The target is a DUF892 family protein from Alphaproteobacteria.

Target sequence: MTDLEDRLERFETLTAECELITQLATDSTKREFYLKLAEQCRQLAVDLRQEIATKADATKTAATKAAA

Starting nanobody, numbered sequentially along the chain: QVQLVESGGGSVQAGGSLRLSCAASGNTLSDYVVGWFRQAPGKEREGVAALAVRFSITYYADSVKGRFTVSLDNAKNTVYLQMNSLKPEDTALYYCAAVRLEGLGPVDDPGGYGYWGQGTQVTVSA

Modelled complex:
């Protein structure tokens, strides 16, 4: 849980940094690199959020079963 | 923690080609950005090319775009720099370097990379 959340934070941070560099860069080769990287990192963050949510739901379901 | 070893340097006439290799050990390169840098005598080390390995996203400096190509051989855990149409201005000591993807700063800044090879010399004669 903590490891997945740490990875999510790192990729969200990298996504935001890449997006900022893309907006501010005057060098077209760097801008293109960071634009592509931001898109890929954003998709990774989406996937990680879904995985965390899925595991949280599974944990809640298991706890409800045990209490019954 | 990854160790990097460059090879493939040498002497070539202008217009020629060379392929440099950056063999990695200790970890797979899949979560790394691999950068190629060069340093000519009396000049600062400069970024030449880079590969965000996981996504196959490439960067090339303007001075080499269209002439140099970076690629990966997954089976050998090795990144290549194919250098075509070489010019005397390409003469330099070439380094490969790596940094984890989530720790990437400016792609062409040597200070943003944590793992380095020892370098391989490329000499292009007129």
């Amino acid at each position: 849980m903590t490891d997945l959340e740490d990875r999510l934070e790192r990729f969200e941070t990298l996504t935001a940094e890449c997006e900022l560099i893309t907006q501010l860069a005057t060098d077209s080769t760097k801008r293109e690199f960071y634009l592509k990287l931001a898109e890929q990192c954003r998709q990774l963050a989406v996937d990680l959020r879904q995985e965390i949510a899925t595991k949280a739901d599974a944990t809640k379901t298991a706890a409800t079963k045990a209490a019954a | 923690q990854v160790q990097l070893v460059e090879s493939g340097g040498g002497s070539v006439q202008a217009g020629g080609s060379l392929r440099l290799s950056c063999a990695a050990s200790g970890n797979t390169l899949s979560d790394y950005v691999v950068g190629w840098f060069r340093q000519a005598p009396g000049k600062e080390r400069e970024g030449v090319a880079a590969l965000a390995v996981r996504f196959s996203i490439t960067y090339y400096a303007d001075s080499v775009k269209g002439r140099f190509t970076v690629s990966l051989d997954n089976a050998k855990n090795t990144v290549y720099l194919q250098m075509n149409s070489l010019k005397p201005e390409d003469t330099a000591l070439y380094y490969c370097a790596a940094v984890r993807l989530e720790g990437l700063g400016p792609v062409d800044d040597p200070g943003g990379y944590g793992y380095w090879g020892q370098g391989t010399q490329v000499t292009v004669s007129a």

Every structure and every effect on binding described here is a computer prediction, not a measurement.

Q: Can you tell me whether Y59A with L104F improves or worsens the nanobody's predicted binding?

A: It worsens it greatly. In the starting design, our first reference, Y59 in CDR2 lies against the target's T29, K30 and F33, while L104 in CDR3 also meets F33. The candidate cannot be placed reliably on the target. Removing one ring may leave a gap and adding another may cause crowding, but the effects cannot be separated.

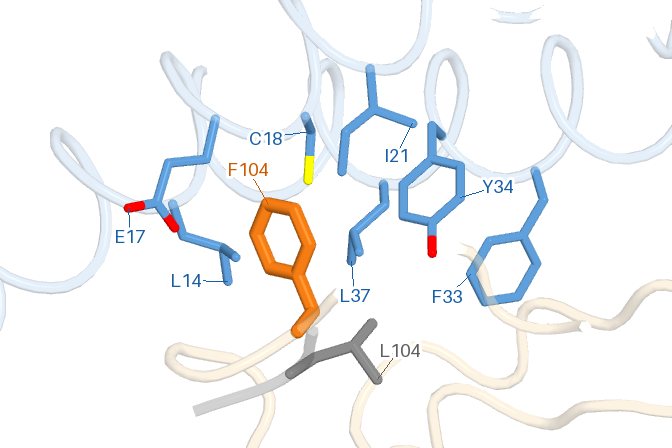
L104F is shown near target L14, I21, F33 and Y34, with the old side chain gray, the new one orange and target residues blue. Dashes in these pictures mark polar contacts in a single prediction; the discussion ignores those that don't recur across predictions.

Q: Does the R54M plus T58I candidate show enhanced predicted affinity over the reference?

A: Yes, enhanced. In CDR2, R54 touches the target's L44 but sits near its R7, another positive charge. Uncharged M54 rests on target F11 instead, while position 58 only grazes target F33 before and after. Relief of repulsion and a new hydrophobic contact could explain the gain, though neither mutation is tested alone. Both enter the reference.

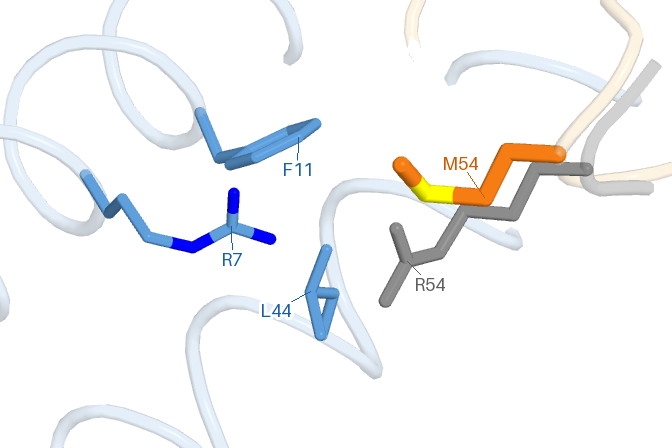
R54M is shown with target R7, F11 and L44.

Q: True or false: the A52M candidate is predicted to bind less tightly than the reference.

A: True, it is expected to bind less tightly. Either side chain at this CDR2 position touches the target's F33, but with methionine the binder's M54 loses target F11 and its I57 loses target Q40. The extra length may push the loop out of place, so A52 stays.

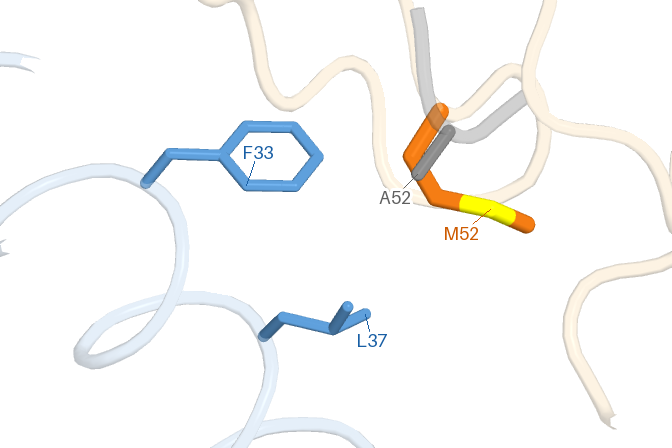
A52M is shown beside target F33 and L37.

Q: Suppose we introduce L101Y. What happens to binding?

A: Predicted binding decreases. L101 in CDR3 fits against a hydrophobic patch formed by the target's F11, L14 and L37. Tyrosine keeps both leucines but loses F11, and the binder's L104 shifts from target F33 to Y34. The broad ring probably suits this patch less well, and L101 is retained.

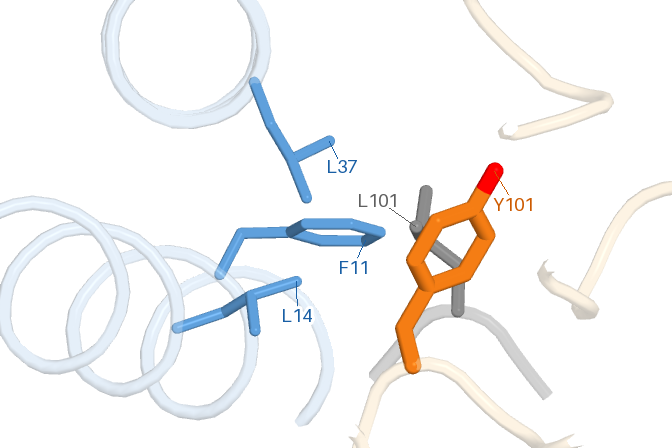
L101Y is shown with target F11, L14 and L37.

Q: What's the binding outcome of F55L with E102M?

A: A predicted reduction. In CDR2, F55 covers the target's L37 and Q40, whereas L55 meets Q40 and L44. In CDR3, M102 keeps the glutamate's contacts with target R10 and F11 and adds L14. The binder's A52 also leaves target F33. The added contacts apparently fail to offset the losses, and neither mutation is kept.

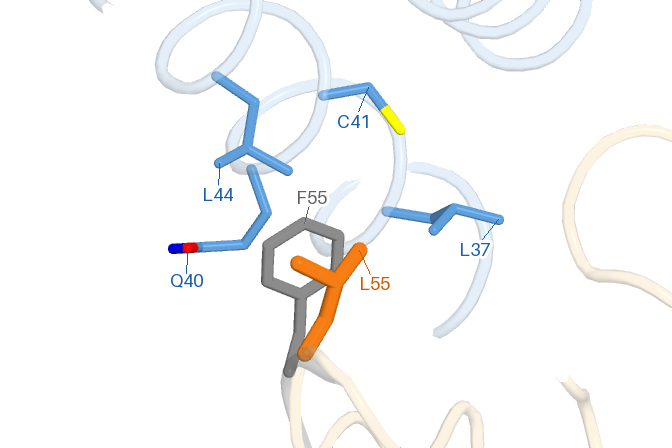
F55L is shown with target L37, Q40, C41 and L44.

Q: Can you tell me whether L101I improves or worsens binding?

A: Neither; it looks neutral in the prediction. Isoleucine holds on to the target's F11 but gives up L14 and L37. The contacts do not explain why this costs so little, although an aliphatic side chain of the same size seems better tolerated than tyrosine. The reference is unchanged.

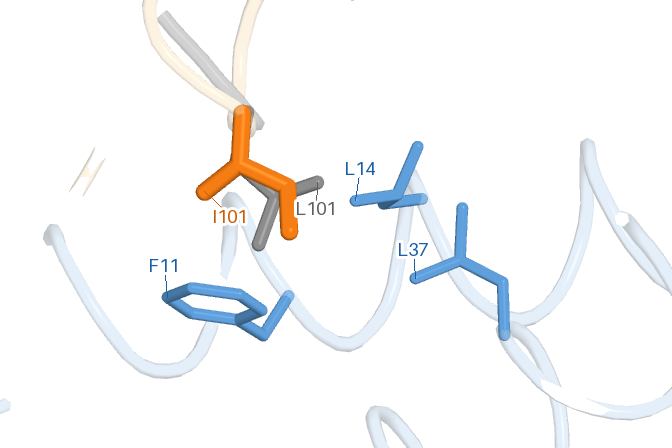
L101I is shown with target F11, L14 and L37.

Q: Does the I57T plus D108H candidate show enhanced affinity over the reference?

A: No, predicted affinity is diminished. I57 in CDR2 spans the target's F33, K36, L37 and Q40. Threonine loses L37 and hydrogen-bonds to Q40, as the backbone of the binder's F55 now does too. In CDR3, H108 still touches target K30 but lacks the aspartate's salt bridge. The new hydrogen bonds seem not to repay the lost packing and charge pairing, so both mutations are dropped.

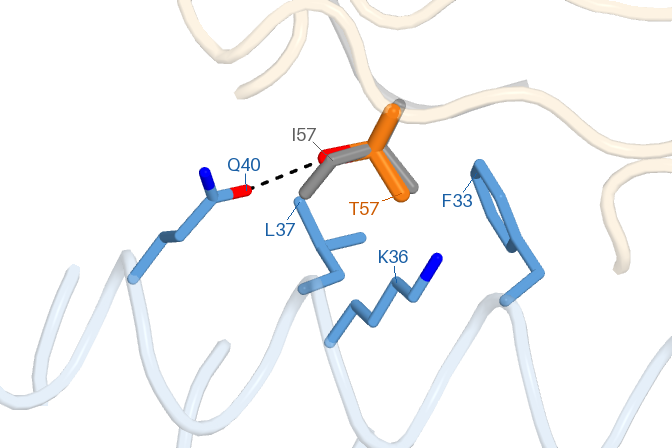
I57T is shown with target F33, K36, L37 and Q40.

Q: True or false: the E102T candidate binds less tightly than the reference.

A: False; it is predicted to bind more tightly. Both side chains lie against the target's R10 and F11, so the contacts offer no clear reason. E102 forms a salt bridge with R10 in the starting design but not in the current reference, and a short, neutral residue may be easier to bury than an unpaired charge. T102 joins the reference.

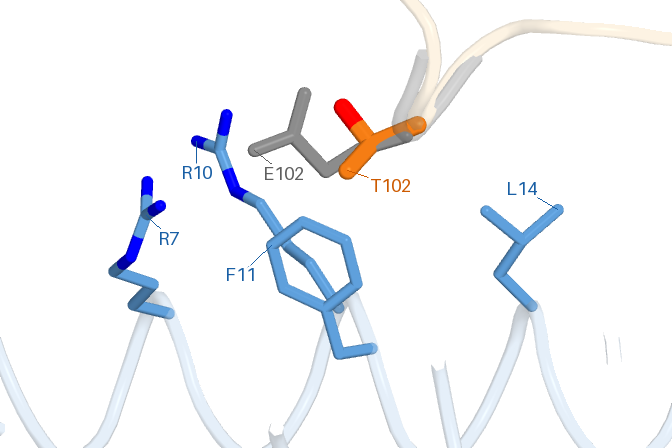
E102T is shown with target R7, R10, F11 and L14.

Q: Suppose we introduce I57L and D108E. What happens to binding?

A: Predicted binding stays put. L57 loses the target's Q40 but keeps F33, K36 and L37, and E108 preserves the salt bridge to target K30. Each mutation conserves the chemistry of its position, which probably explains the similar result. The reference stands.

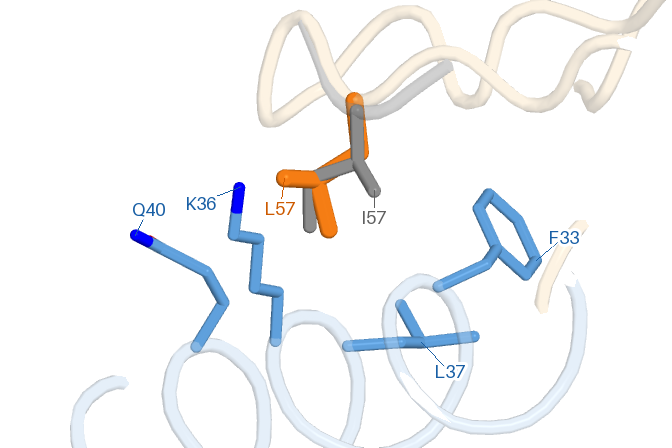
I57L is shown with target F33, K36, L37 and Q40.

Q: What's the binding outcome of I57V?

A: No meaningful shift is predicted. Like leucine, valine reaches the target's F33, K36 and L37 but misses Q40, suggesting that this last contact is dispensable. I57 remains in place.

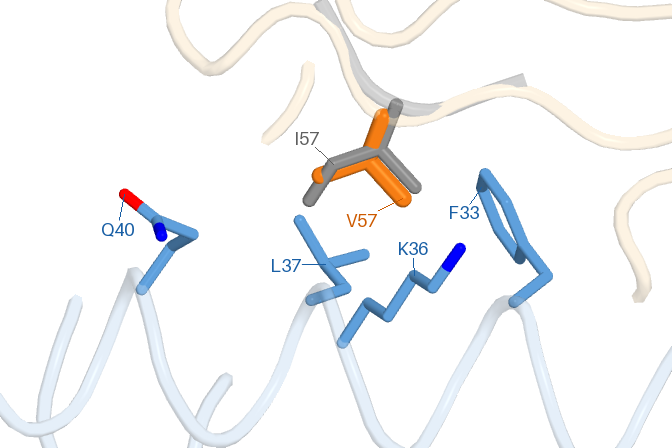
I57V is shown with target F33, K36, L37 and Q40.

Q: Can you tell me whether D108E alone improves or worsens binding?

A: Neither; the modelled effect is neutral. Glutamate touches the target's K30 and forms a salt bridge with it, just as aspartate does. The flexible lysine can presumably accommodate an acid of either length. The reference keeps D108.

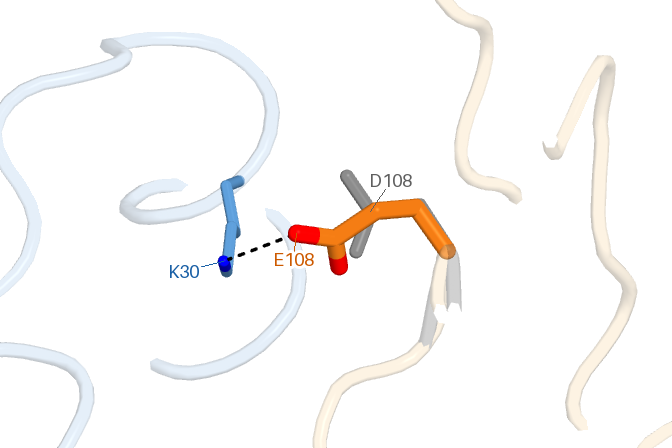
D108E is shown beside target K30.

Q: Does the G105I plus P106L candidate show enhanced affinity over the reference?

A: Yes, predicted affinity is enhanced. In CDR3, I105 keeps the glycine's backbone hydrogen bond to the target's Y34 and adds a side chain against L14. Position 106 only brushes Y34 as either residue.

Contacts also change nearby. Target R10 gains a salt bridge from the binder's D31 and a backbone hydrogen bond from L101, though the binder's positive R100 now lies close to it. The binder's L101 and T102 leave target F11, and L104 leaves target F33. New hydrophobic packing and a resettled loop may both contribute, and the two mutations are carried forward together.

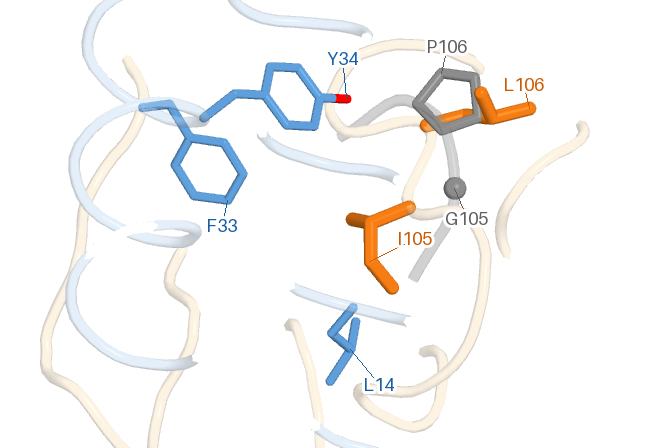
G105I and P106L are shown with target L14, F33 and Y34.

Q: True or false: the M54R plus V107I candidate binds less tightly than the reference.

A: True, predicted binding is weaker. The restored R54 trades the target's F11 for L44, and the binder's F55, which touches F11 in this reference, loses it too. In CDR3, I107 keeps the valine's contacts with target K30, F33 and Y34, including the backbone hydrogen bond to Y34. This points toward arginine as the cause without proving it. Neither mutation is adopted.

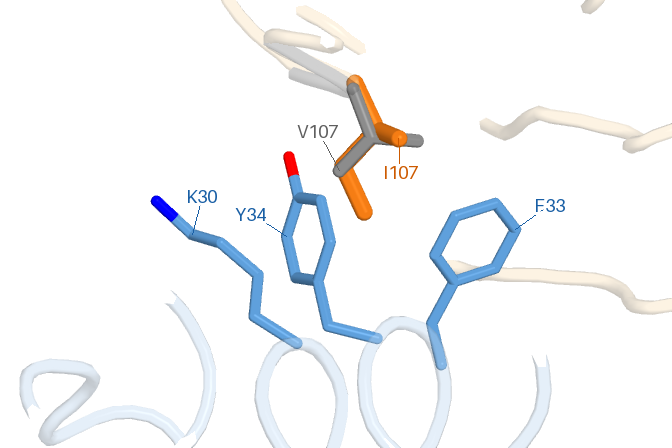
V107I is shown with target K30, F33 and Y34.

Q: Suppose we introduce I57F. What happens to binding?

A: Predicted binding decreases sharply. Phenylalanine touches the same target residues as isoleucine, F33, K36, L37 and Q40, while the binder's F55 loses target F11. That alone hardly explains so large a drop. Since valine and leucine are tolerated, the ring may simply be too bulky. I57 stays.

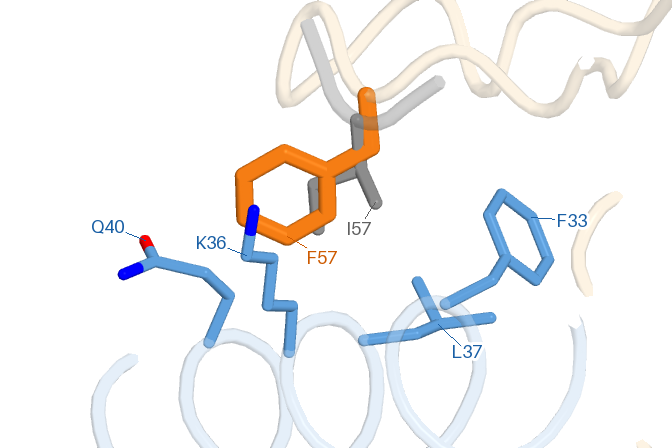
I57F is shown with target F33, K36, L37 and Q40.

Q: What's the binding outcome of F55L alone?

A: A predicted reduction. In this reference, F55 reaches across the target's F11, L37, Q40, C41 and L44, while leucine retains only Q40. A new backbone hydrogen bond from the binder's L104 to target E17 does not make up the difference. The ring seems necessary to cover this broad, mostly hydrophobic surface, and F55 is kept.

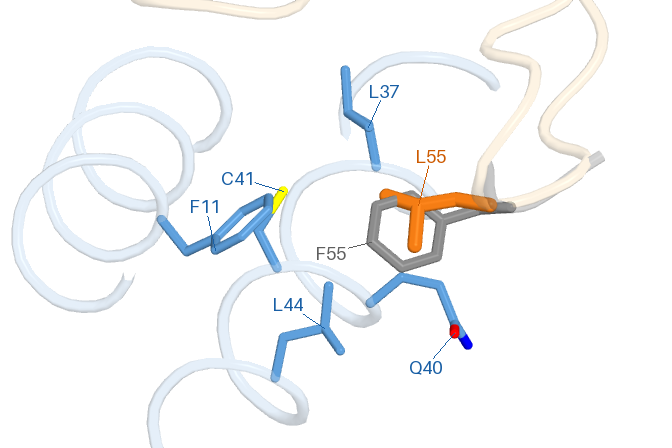
F55L is shown with target F11, L37, Q40, C41 and L44.

Q: Can you tell me whether A52R with L104D improves or worsens binding?

A: It greatly worsens predicted binding. In the reference, A52 sits against the target's F33, and L104 now rests on target E17 and I21. The candidate has no dependable bound arrangement. Arginine may be too long where methionine already fares poorly, and aspartate could repel E17 while giving up hydrophobic contact with I21. Both are discarded.

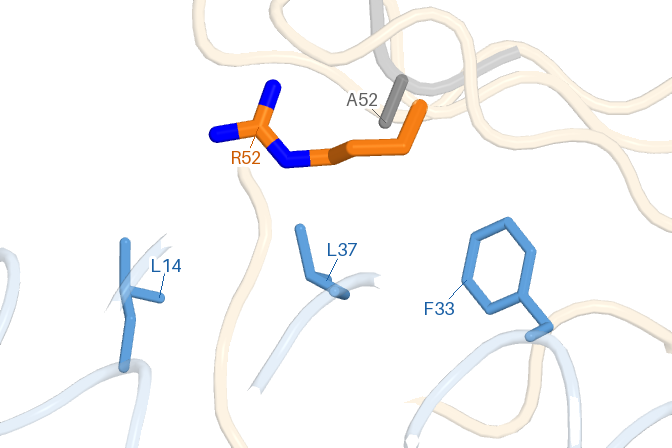
A52R is shown near target L14, F33 and L37.

Q: Does the D31Y plus V107S candidate show enhanced affinity over the reference?

A: No, predicted affinity is greatly diminished. In CDR1, Y31 forfeits the salt bridge to the target's R10 and finds no stable partner. S107 keeps target F33 and the backbone hydrogen bond to Y34, but loses packing on K30 and Y34. The binder's T102 regains target F11, yet M54 and F55 both lose it, and F55 also leaves target L44. Either mutation could drive the loss, and the reference stands.

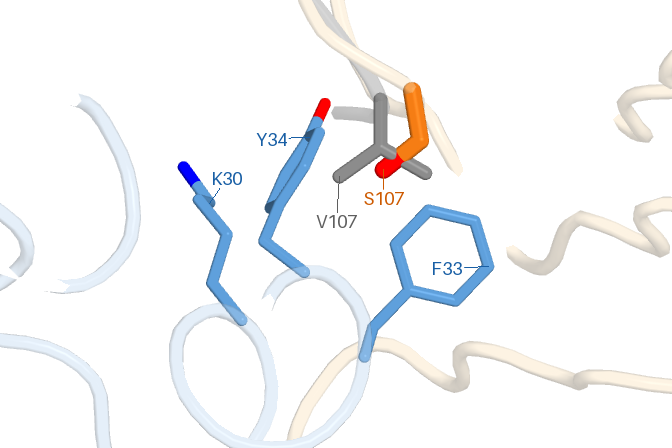
V107S is shown with target K30, F33 and Y34.

The best design carries R54M, T58I, E102T, G105I and P106L. It is predicted to bind far better than the starting nanobody, with a confidently modelled interface.

Its sequence is: QVQLVESGGGSVQAGGSLRLSCAASGNTLSDYVVGWFRQAPGKEREGVAALAVMFSIIYYADSVKGRFTVSLDNAKNTVYLQMNSLKPEDTALYYCAAVRLTGLILVDDPGGYGYWGQGTQVTVSA

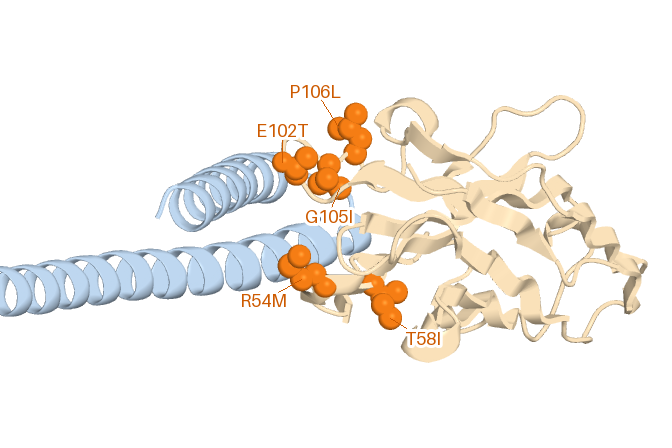
The final complex is shown with the target pale blue, the binder pale orange and the side chains that differ from the start as orange spheres.

The predictions favor a binder that covers the target's helical surface around F11, L14, F33, Y34 and L37 with hydrophobic side chains of well-matched size. In the binder's CDR2, that means a small residue at 52, phenylalanine at 55 and isoleucine, leucine or valine at 57. In CDR3, it means leucine or isoleucine at 101 and threonine over glutamate at 102.

Evidence from paired mutations also favors the binder's M54, Y59, L104, I105 and V107, with the backbones of 105 and 107 hydrogen-bonding to target Y34. It likewise supports acids opposite the target's positive charges: D31 for R10, and aspartate or glutamate at 108 for K30.

The predictions disfavor extra bulk at binder position 52, the aromatic rings tried at 57 and 101, and leucine at 55. Less certainly, they argue against arginine at 54, polar replacements at 57, 104 and 107, and removing either salt bridge.